# A minibinder on the helical surface of a TetR family regulator

The starting design is an 82-residue helical minibinder that lays its fourth helix against its target, a TetR family transcriptional regulator from Hymenobacteraceae.

Target: MVLSETILARLLQVFRREGIERYTEEELAQQVGVQKHDLEELFADKADMVRKVVAYDFKEQEKQDELLLQKAANPVEEIILLLQNGIQELKTVNPAYIADLQQHYPEVWQLCLERLGTYNYHLNLNVINKGILQGYFRKDINLQLVVKIILEQFNMLINPTIFPPERYELGEVFRSVYLYYVRGICTEQGGKLAEEYFSRNNI

Starting design: MTKEEKAKIMKEAKDDFYENDGKISKEQFEVLIKILKELAESDEKNYDFLEDLYEKLSEGGDDYDSSVVYQALMAAIELLEE

Predicted starting complex, target first:
Amino acid sequence: MVLSETILARLLQVFRREGIERYTEEELAQQVGVQKHDLEELFADKADMVRKVVAYDFKEQEKQDELLLQKAANPVEEIILLLQNGIQELKTVNPAYIADLQQHYPEVWQLCLERLGTYNYHLNLNVINKGILQGYFRKDINLQLVVKIILEQFNMLINPTIFPPERYELGEVFRSVYLYYVRGICTEQGGKLAEEYFSRNNI
Amino acid sequence: MTKEEKAKIMKEAKDDFYENDGKISKEQFEVLIKILKELAESDEKNYDFLEDLYEKLSEGGDDYDSSVVYQALMAAIELLEE
Repeated sequence: MVLSETILARLLQVFRREGIERYTEEELAQQVGVQKHDLEELFADKADMVRKVVAYDFKEQEKQDELLLQKAANPVEEIILLLQNGIQELKTVNPAYIADLQQHYPEVWQLCLERLGTYNYHLNLNVINKGILQGYFRKDINLQLVVKIILEQFNMLINPTIFPPERYELGEVFRSVYLYYVRGICTEQGGKLAEEYFSRNNI
Repeated sequence: MTKEEKAKIMKEAKDDFYENDGKISKEQFEVLIKILKELAESDEKNYDFLEDLYEKLSEGGDDYDSSVVYQALMAAIELLEE
């Protein structure tokens, strides 16, 4: 890892923990253990810093996705792992991070939306497509619609207006929304793999 | 062409797809259609699925759905490499 990636990783942890606007650039330098001039050499301004930290986050998430898929024994496990990981990541992120992107860095937020509609869409499409070809998911599903629904379900699942956390536990909502949906697109063979995975992992 | 040569061509088309905003060349598109037809004819288990896929691509005319192109490329690669 090069020195600039170390600084990006530390900045990312601060942003995910506290949000972006919590700290000035001077305070960010202190949080990540560098001088302000070190940040000024790497970043033209704070917007440039935010853009580069978010781009770093994208690359790290892609590496994580590859590792998750390598650990999975089949496409049924792959889709379940991707969905679980997405929810777990959101549980660890301070909502201020997303809110600050939306309100103060709309160009960077637009990049996030474009990534969801391209990278995340294609990642999930590829996994389900592979599962169809291997006989674990039904061949009669509308693949493009299924993938869109899965991604929109993510937004519904995390919306505190729809599922207030004082009344709904996120893990329970995840099981009811995603695991039933995944079972619904499975063949009999895929369904057996899903049940084995749920049993092995106490889901 | 061998299975390996076909897979290489499809992977190159996938890389071009990403670099060209979801578009591949007309030549790559025609090769994709041919490969899907060949795979459908040799794979009874996936025949209906693959036939539906290349029919969707063939019906697209001058403005095909990039999501269907991506699905088709990934299906071809998966089957050619198994």

Along helix 4, binder Ser67 meets target Tyr121, Tyr70 rests on His122 and Leu125, and Gln71 reaches Leu125, Asn129, Leu143 and Gln144. Further along, binder Met74 lies against target Asn126, Glu78 meets Lys130, Leu133 and Gln134, and Leu79 touches Leu133. From helix 3, binder Phe49 covers target Ile132 and Leu133, while Asn46, in a nearby loop, touches Leu133 and hydrogen-bonds to Lys139. Binder Phe17, in helix 1, leans on target His122.

All structures and binding outcomes here are computational predictions, and none has been tested by experiment. Each trial makes one substitution in the parent, meaning the best design so far.

## The binding face of helix 4

In trial 1, the A75N mutant is predicted to bind far less avidly than the parent. Binder Ala75 only grazes target Asn129 and Leu133, and with asparagine in its place the complex cannot be modelled reliably. A plausible inference is that there is too little room here for an amide side chain.

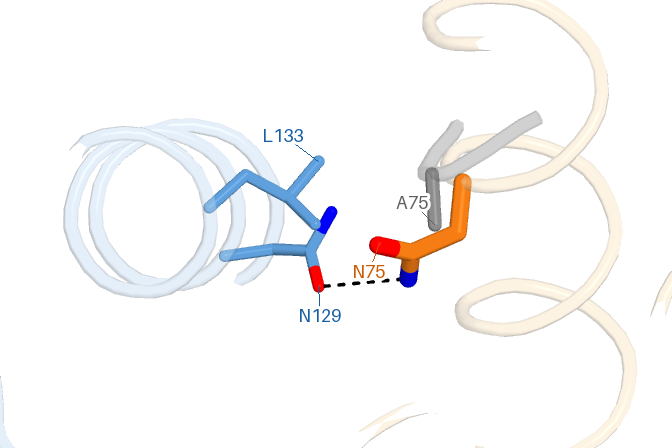
A75N beside target Asn129 and Leu133, with the old side chain gray, the new one orange and target residues blue, as in all the close-ups. These views use one predicted model apiece and draw its polar contacts as dashes; the text counts only contacts that most of the models share.

In trial 2, the predicted outcome of L79V for engagement of the target is a large loss. Binder Leu79 sits against target Leu133, and the variant has no dependable placement. Valine is also hydrophobic, but it is shorter and less favorable in a helix, so either reach or helix stability may suffer.

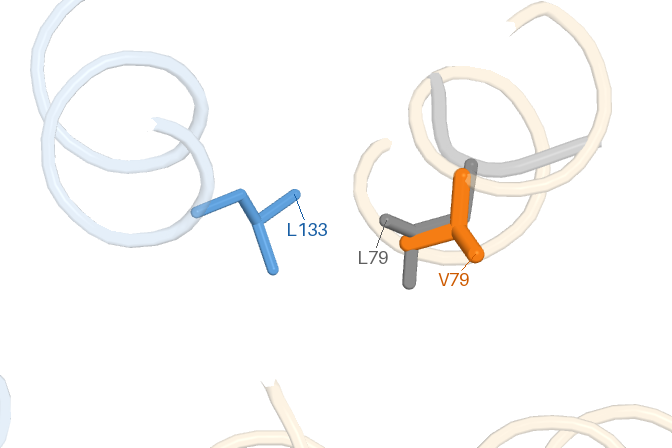
L79V near target Leu133, with the variant laid onto the parent's pose.

In trial 3, predicted binding with V68T worsens sharply. Binder Val68 only brushes target Gln144, yet the threonine variant yields no trustworthy complex. So slight a contact does not explain the result. Threonine keeps valine's shape while trading a methyl for a hydroxyl, which suggests that the added polarity is unwelcome.

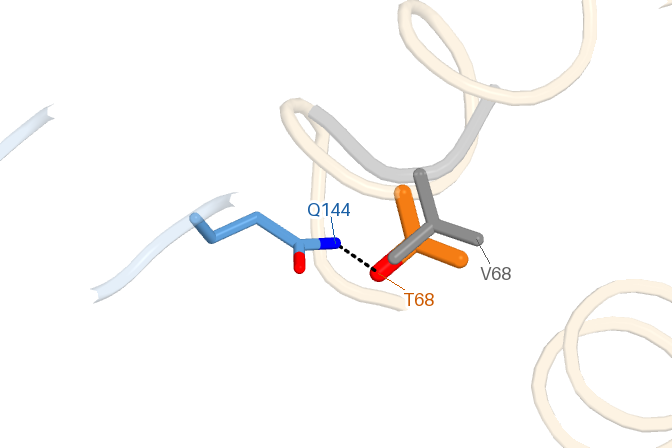
V68T next to target Gln144.

In trial 4, Q71Y makes the modelled interaction much weaker than the parent's. Binder Gln71 lies against target Leu125 and Leu143, hydrogen-bonds to Asn129 and Gln144 through its side chain, and also has a backbone hydrogen bond with Asn129. The tyrosine variant's position on the target is uncertain. A large, rigid ring probably cannot reproduce the fit of a slender side chain ending in both a donor and an acceptor.

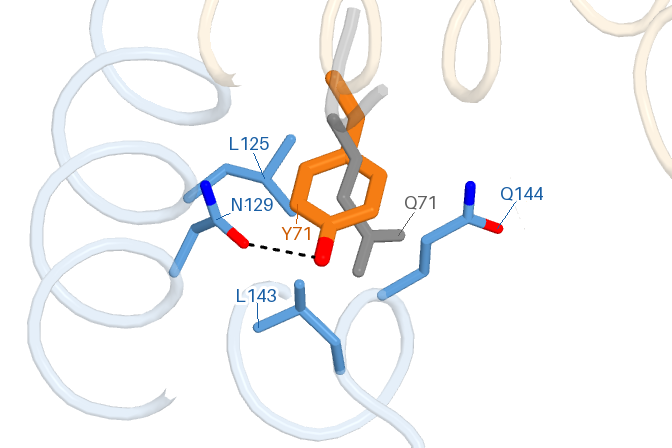
Q71Y among target Leu125, Asn129, Leu143 and Gln144.

In trial 5, the Y70N mutant is expected to bind far less avidly than the parent. The ring of binder Tyr70 covers target His122 and Leu125, whereas the asparagine variant cannot be placed with any assurance. A short polar group presumably offers too little surface to this patch. The starting design is still the parent.

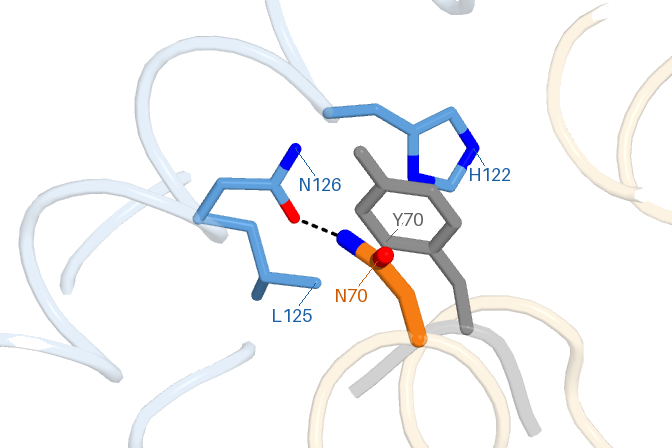
Y70N beside target His122, Leu125 and Asn126.

In trial 6, the predicted outcome of A75S is an improvement. Where alanine only skims the target, binder Ser75 forms a hydrogen bond with target Asn129, although the backbone bond between binder Gln71 and Asn129 disappears. Taken with A75N, this suggests that the position welcomes a polar group provided it is small. A75S is carried forward.

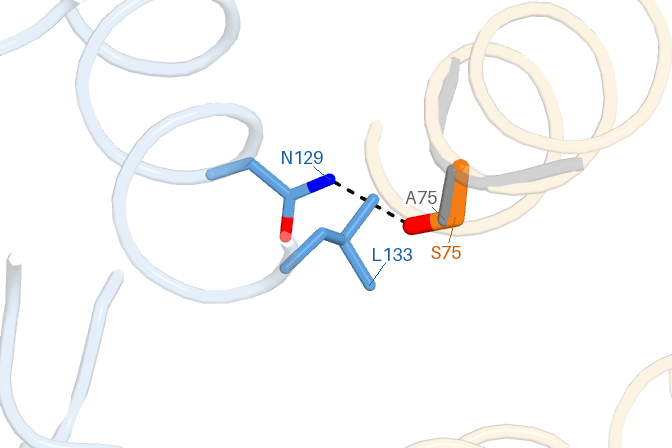
A75S facing target Asn129 and Leu133.

In trial 7, predicted binding with S67D holds about level. In the new parent, binder Ser67 rests on target Tyr121 and hydrogen-bonds to both Tyr121 and Gln144. Aspartate keeps the Tyr121 interactions and touches Gln144 without bonding to it. The position appears to tolerate a negative charge without profiting from it, and Ser67 stays.

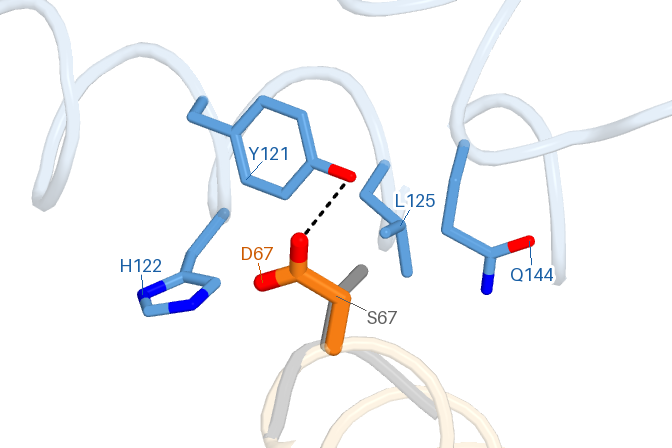
S67D near target Tyr121, His122, Leu125 and Gln144.

In trial 8, Y70T makes the modelled interaction much weaker. Binder Thr70 still touches target His122 and Leu125, as tyrosine does, but neighboring Gln71 loses its contact with Leu125. Touching the same residues need not mean covering them equally well, and threonine probably leaves bare much of the surface that the ring buries.

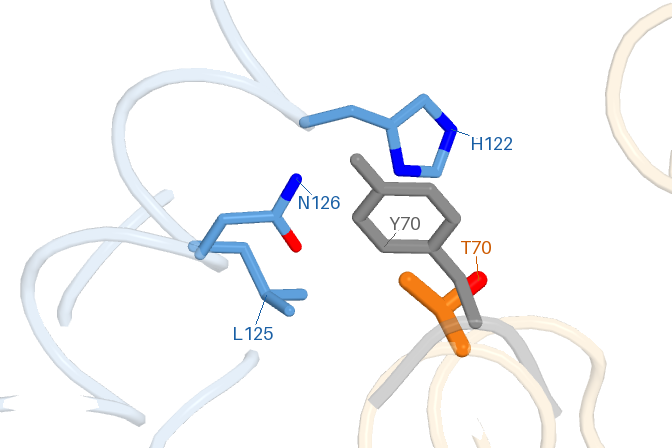
Y70T beside target His122, Leu125 and Asn126.

In trial 9, the Y70F mutant is predicted to bind more avidly than the parent. Binder Phe70 keeps the contacts with target His122 and Leu125 and adds one with Asn126. The tyrosine hydroxyl makes no hydrogen bond to the target, so removing it may let the ring settle more closely or spare the cost of stripping water from a polar group. Y70F joins A75S in the parent.

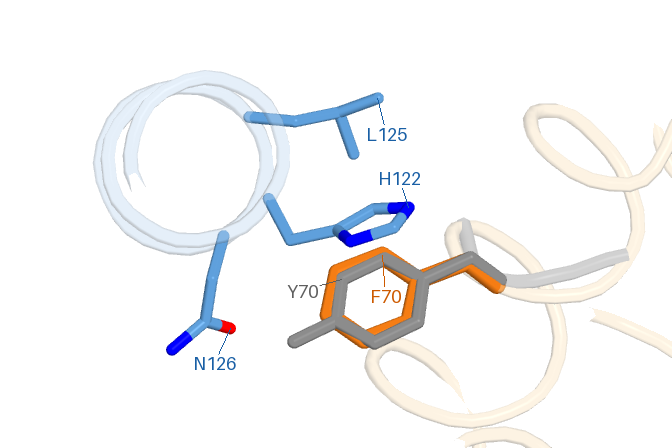
Y70F beside target His122, Leu125 and Asn126.

In trial 10, the predicted outcome of S75G is a loss. Glycine gives up the side-chain hydrogen bond to target Asn129 and makes only glancing contact with Asn129 and Leu133. The backbone bond from binder Gln71 to Asn129 returns but apparently does not compensate. This supports a role for the serine hydroxyl, though glycine may also loosen the helix. Ser75 is retained.

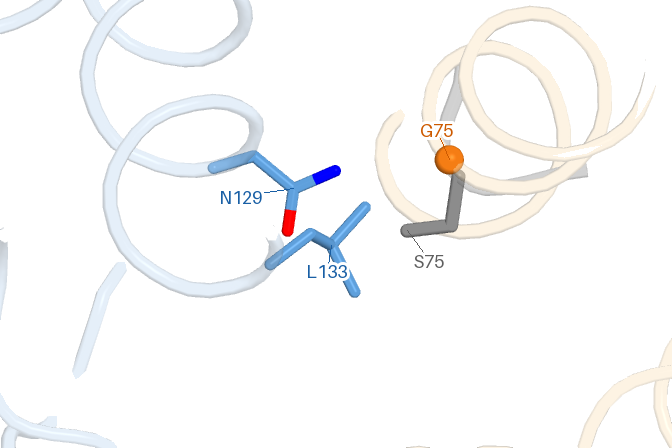
S75G facing target Asn129 and Leu133.

## Helix 3 and the target's Ile132 and Leu133

In trial 11, predicted binding with F49Y improves. Binder Tyr49 preserves the ring's contacts with target Ile132 and Leu133 and adds a hydrogen bond to Asn129, while binder Gln71 gives up its own bond to that residue. Compare position 70, where removing a hydroxyl helps: an aromatic hydroxyl seems worth having when the target offers it a partner. F49Y is carried forward with A75S and Y70F.

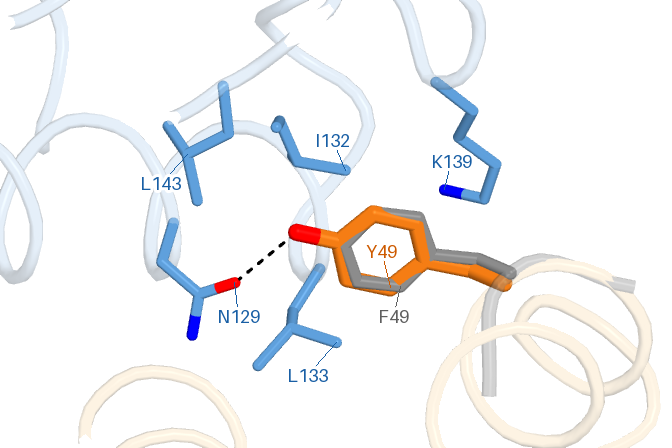
F49Y with target Asn129, Ile132, Leu133, Lys139 and Leu143.

In trial 12, Y49Q makes the modelled interaction much weaker. Binder Gln49 only skims target Asn129, Ile132, Leu133 and Lys139. Binder Gln71 regains its bond to Asn129, but Asn46 loses a hydrogen bond to the backbone of target Leu133, and Leu79 no longer touches that leucine. The ring therefore seems both to cover the hydrophobic patch and to keep nearby binder residues seated on it.

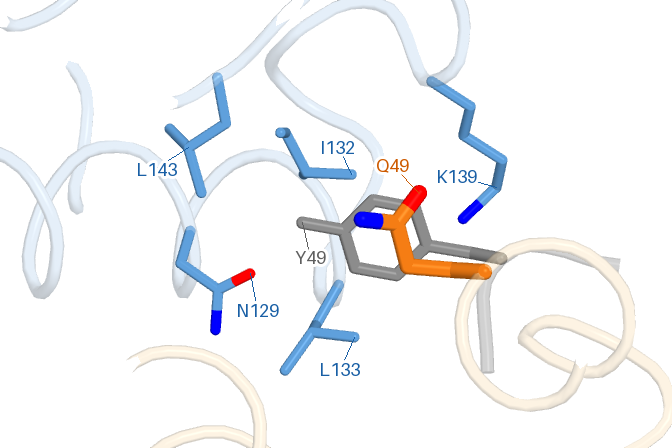
Y49Q with target Asn129, Ile132, Leu133, Lys139 and Leu143.

## The middle of helix 4 and the target's Leu125 and Asn126

In trial 13, the M74I mutant is expected to bind about as well as the parent. Binder Met74 contacts target Asn126, and isoleucine extends this to Leu125 and Asn129, while binder Gln71 loses touch with Leu125. The gain and the loss may simply cancel, with one binder residue taking over Leu125 from another. Met74 stays.

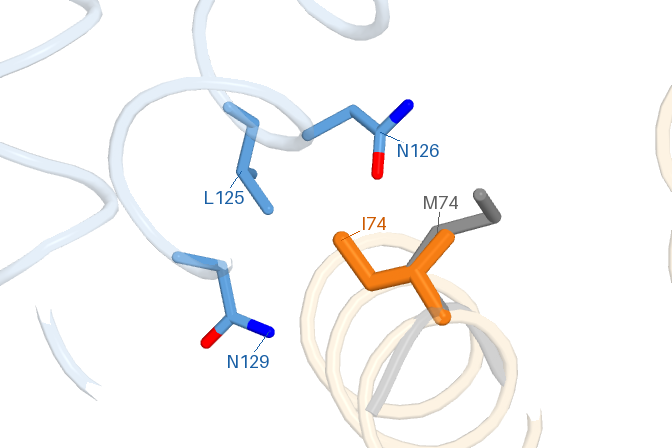
M74I against target Leu125, Asn126 and Asn129.

In trial 14, the predicted outcome of F70M is a large loss. Of phenylalanine's partners, binder Met70 keeps only target His122, letting go of Leu125 and Asn126, and binder Gln71 also comes away from Leu125. Hydrophobicity alone appears insufficient. Together with the asparagine and threonine results, this points to a need for a broad, flat ring.

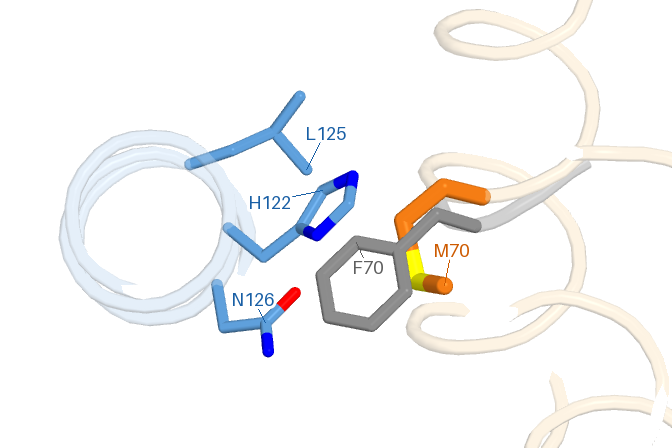
F70M beside target His122, Leu125 and Asn126.

In trial 15, predicted binding with M74W worsens greatly. Binder Trp74 touches target Asn126, as methionine does, but its bulk brings no new partner. Binder Gln71 again loses Leu125, and unlike isoleucine, tryptophan does not take up that contact. The large ring may hold helix 4 slightly away from the target.

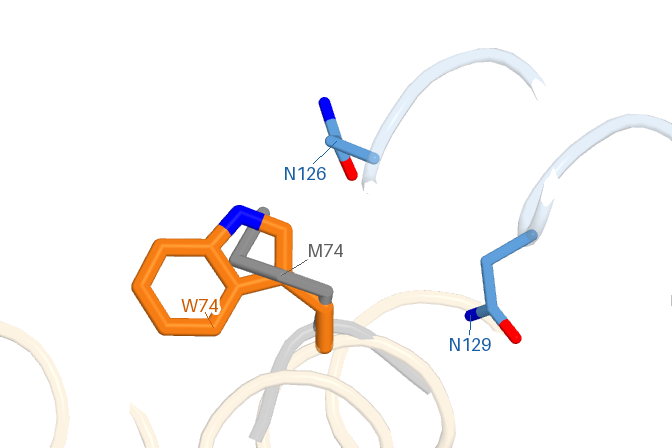
M74W near target Asn126 and Asn129.

## The flanking residues Lys139 and Gln144 of the target

In trial 16, Y49E makes the modelled interaction much weaker. Binder Glu49 forms a salt bridge with target Lys139 but abandons Ile132, Leu133 and the hydrogen bond to Asn129. Elsewhere, binder Ser67 gains a hydrogen bond to target Tyr121 that the current parent lacks. A charge pair, which must compete with water, is probably poor payment for losing a ring that both buries hydrophobic surface and makes a hydrogen bond.

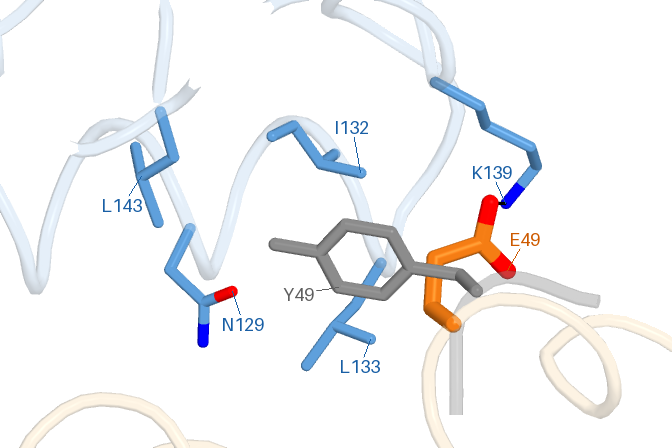
Y49E with target Asn129, Ile132, Leu133, Lys139 and Leu143.

In trial 17, the V68I mutant is predicted to bind much as the parent does. Binder Ile68 brushes target Gln144 as lightly as valine. Neighboring Ser67 picks up hydrogen bonds to target Tyr121 and Gln144, with no evident benefit. The extra carbon seems to find little to do, and Val68 stays.

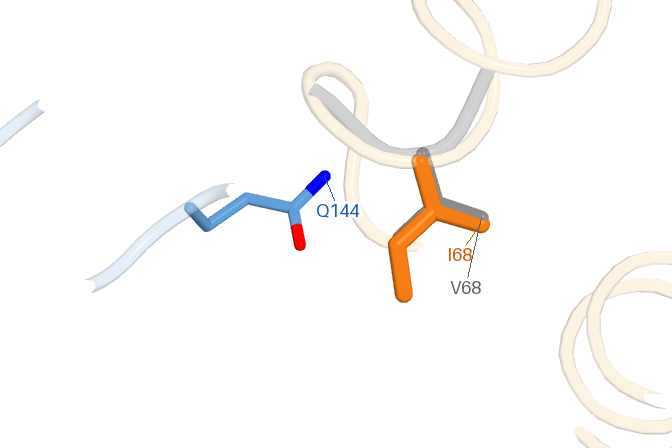
V68I next to target Gln144.

In trial 18, the predicted outcome of V68A is essentially no change, so the parent stands. Binder Ala68 also only grazes target Gln144, and the same Ser67 hydrogen bonds appear. Size seems to matter little across alanine, valine and isoleucine. That leaves polarity as a possible reason for the threonine result, although V68T was tested in an earlier parent.

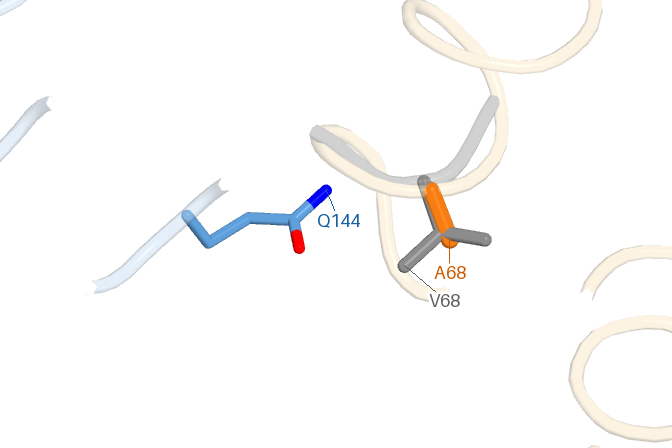
V68A next to target Gln144.

## The assembled interface

The best design overall carries F49Y, Y70F and A75S. It is predicted to bind far better than the starting design, and its interface is modelled with confidence.

Final design: MTKEEKAKIMKEAKDDFYENDGKISKEQFEVLIKILKELAESDEKNYDYLEDLYEKLSEGGDDYDSSVVFQALMSAIELLEE

Target Asn129 now hydrogen-bonds to binder Tyr49 and Ser75, while binder Gln71 keeps Leu125, Leu143 and Gln144 as partners. Binder Phe17, Tyr18 and Phe70 gather around target His122. In the binder's loop, Lys45 and Asn46 hydrogen-bond to the backbone of target Leu133.

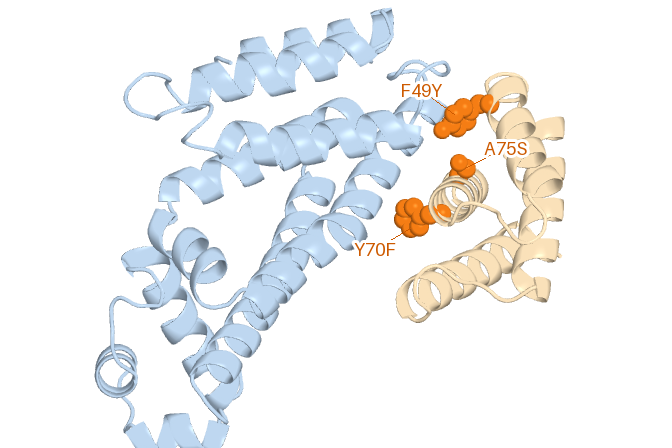
The whole final complex, with the target pale blue, the binder pale orange and the side chains that differ from the start as orange spheres.

## What this target wants from a binder

The predictions favor an aromatic ring on each side of target Asn129. Binder position 70 does best with phenylalanine, spread over target His122, Leu125 and Asn126. Position 49 does best with tyrosine, covering Ile132 and Leu133 while its hydroxyl reaches Asn129. Between the rings, the predictions favor a small hydrogen-bonding serine at 75 and glutamine over tyrosine at 71. Leucine is preferred to valine at 79, against target Leu133.

There is more latitude at other binder positions. Methionine or isoleucine serves at 74, serine or aspartate at 67, and alanine, valine or isoleucine at 68.

The predictions argue against replacing either ring with a nonaromatic side chain, even one that gains a salt bridge. They also disfavor bulky rings at 71 and 74, asparagine or glycine at 75, and threonine at 68. In these models, a new polar contact helps when it fits the available space and leaves the hydrophobic surface covered.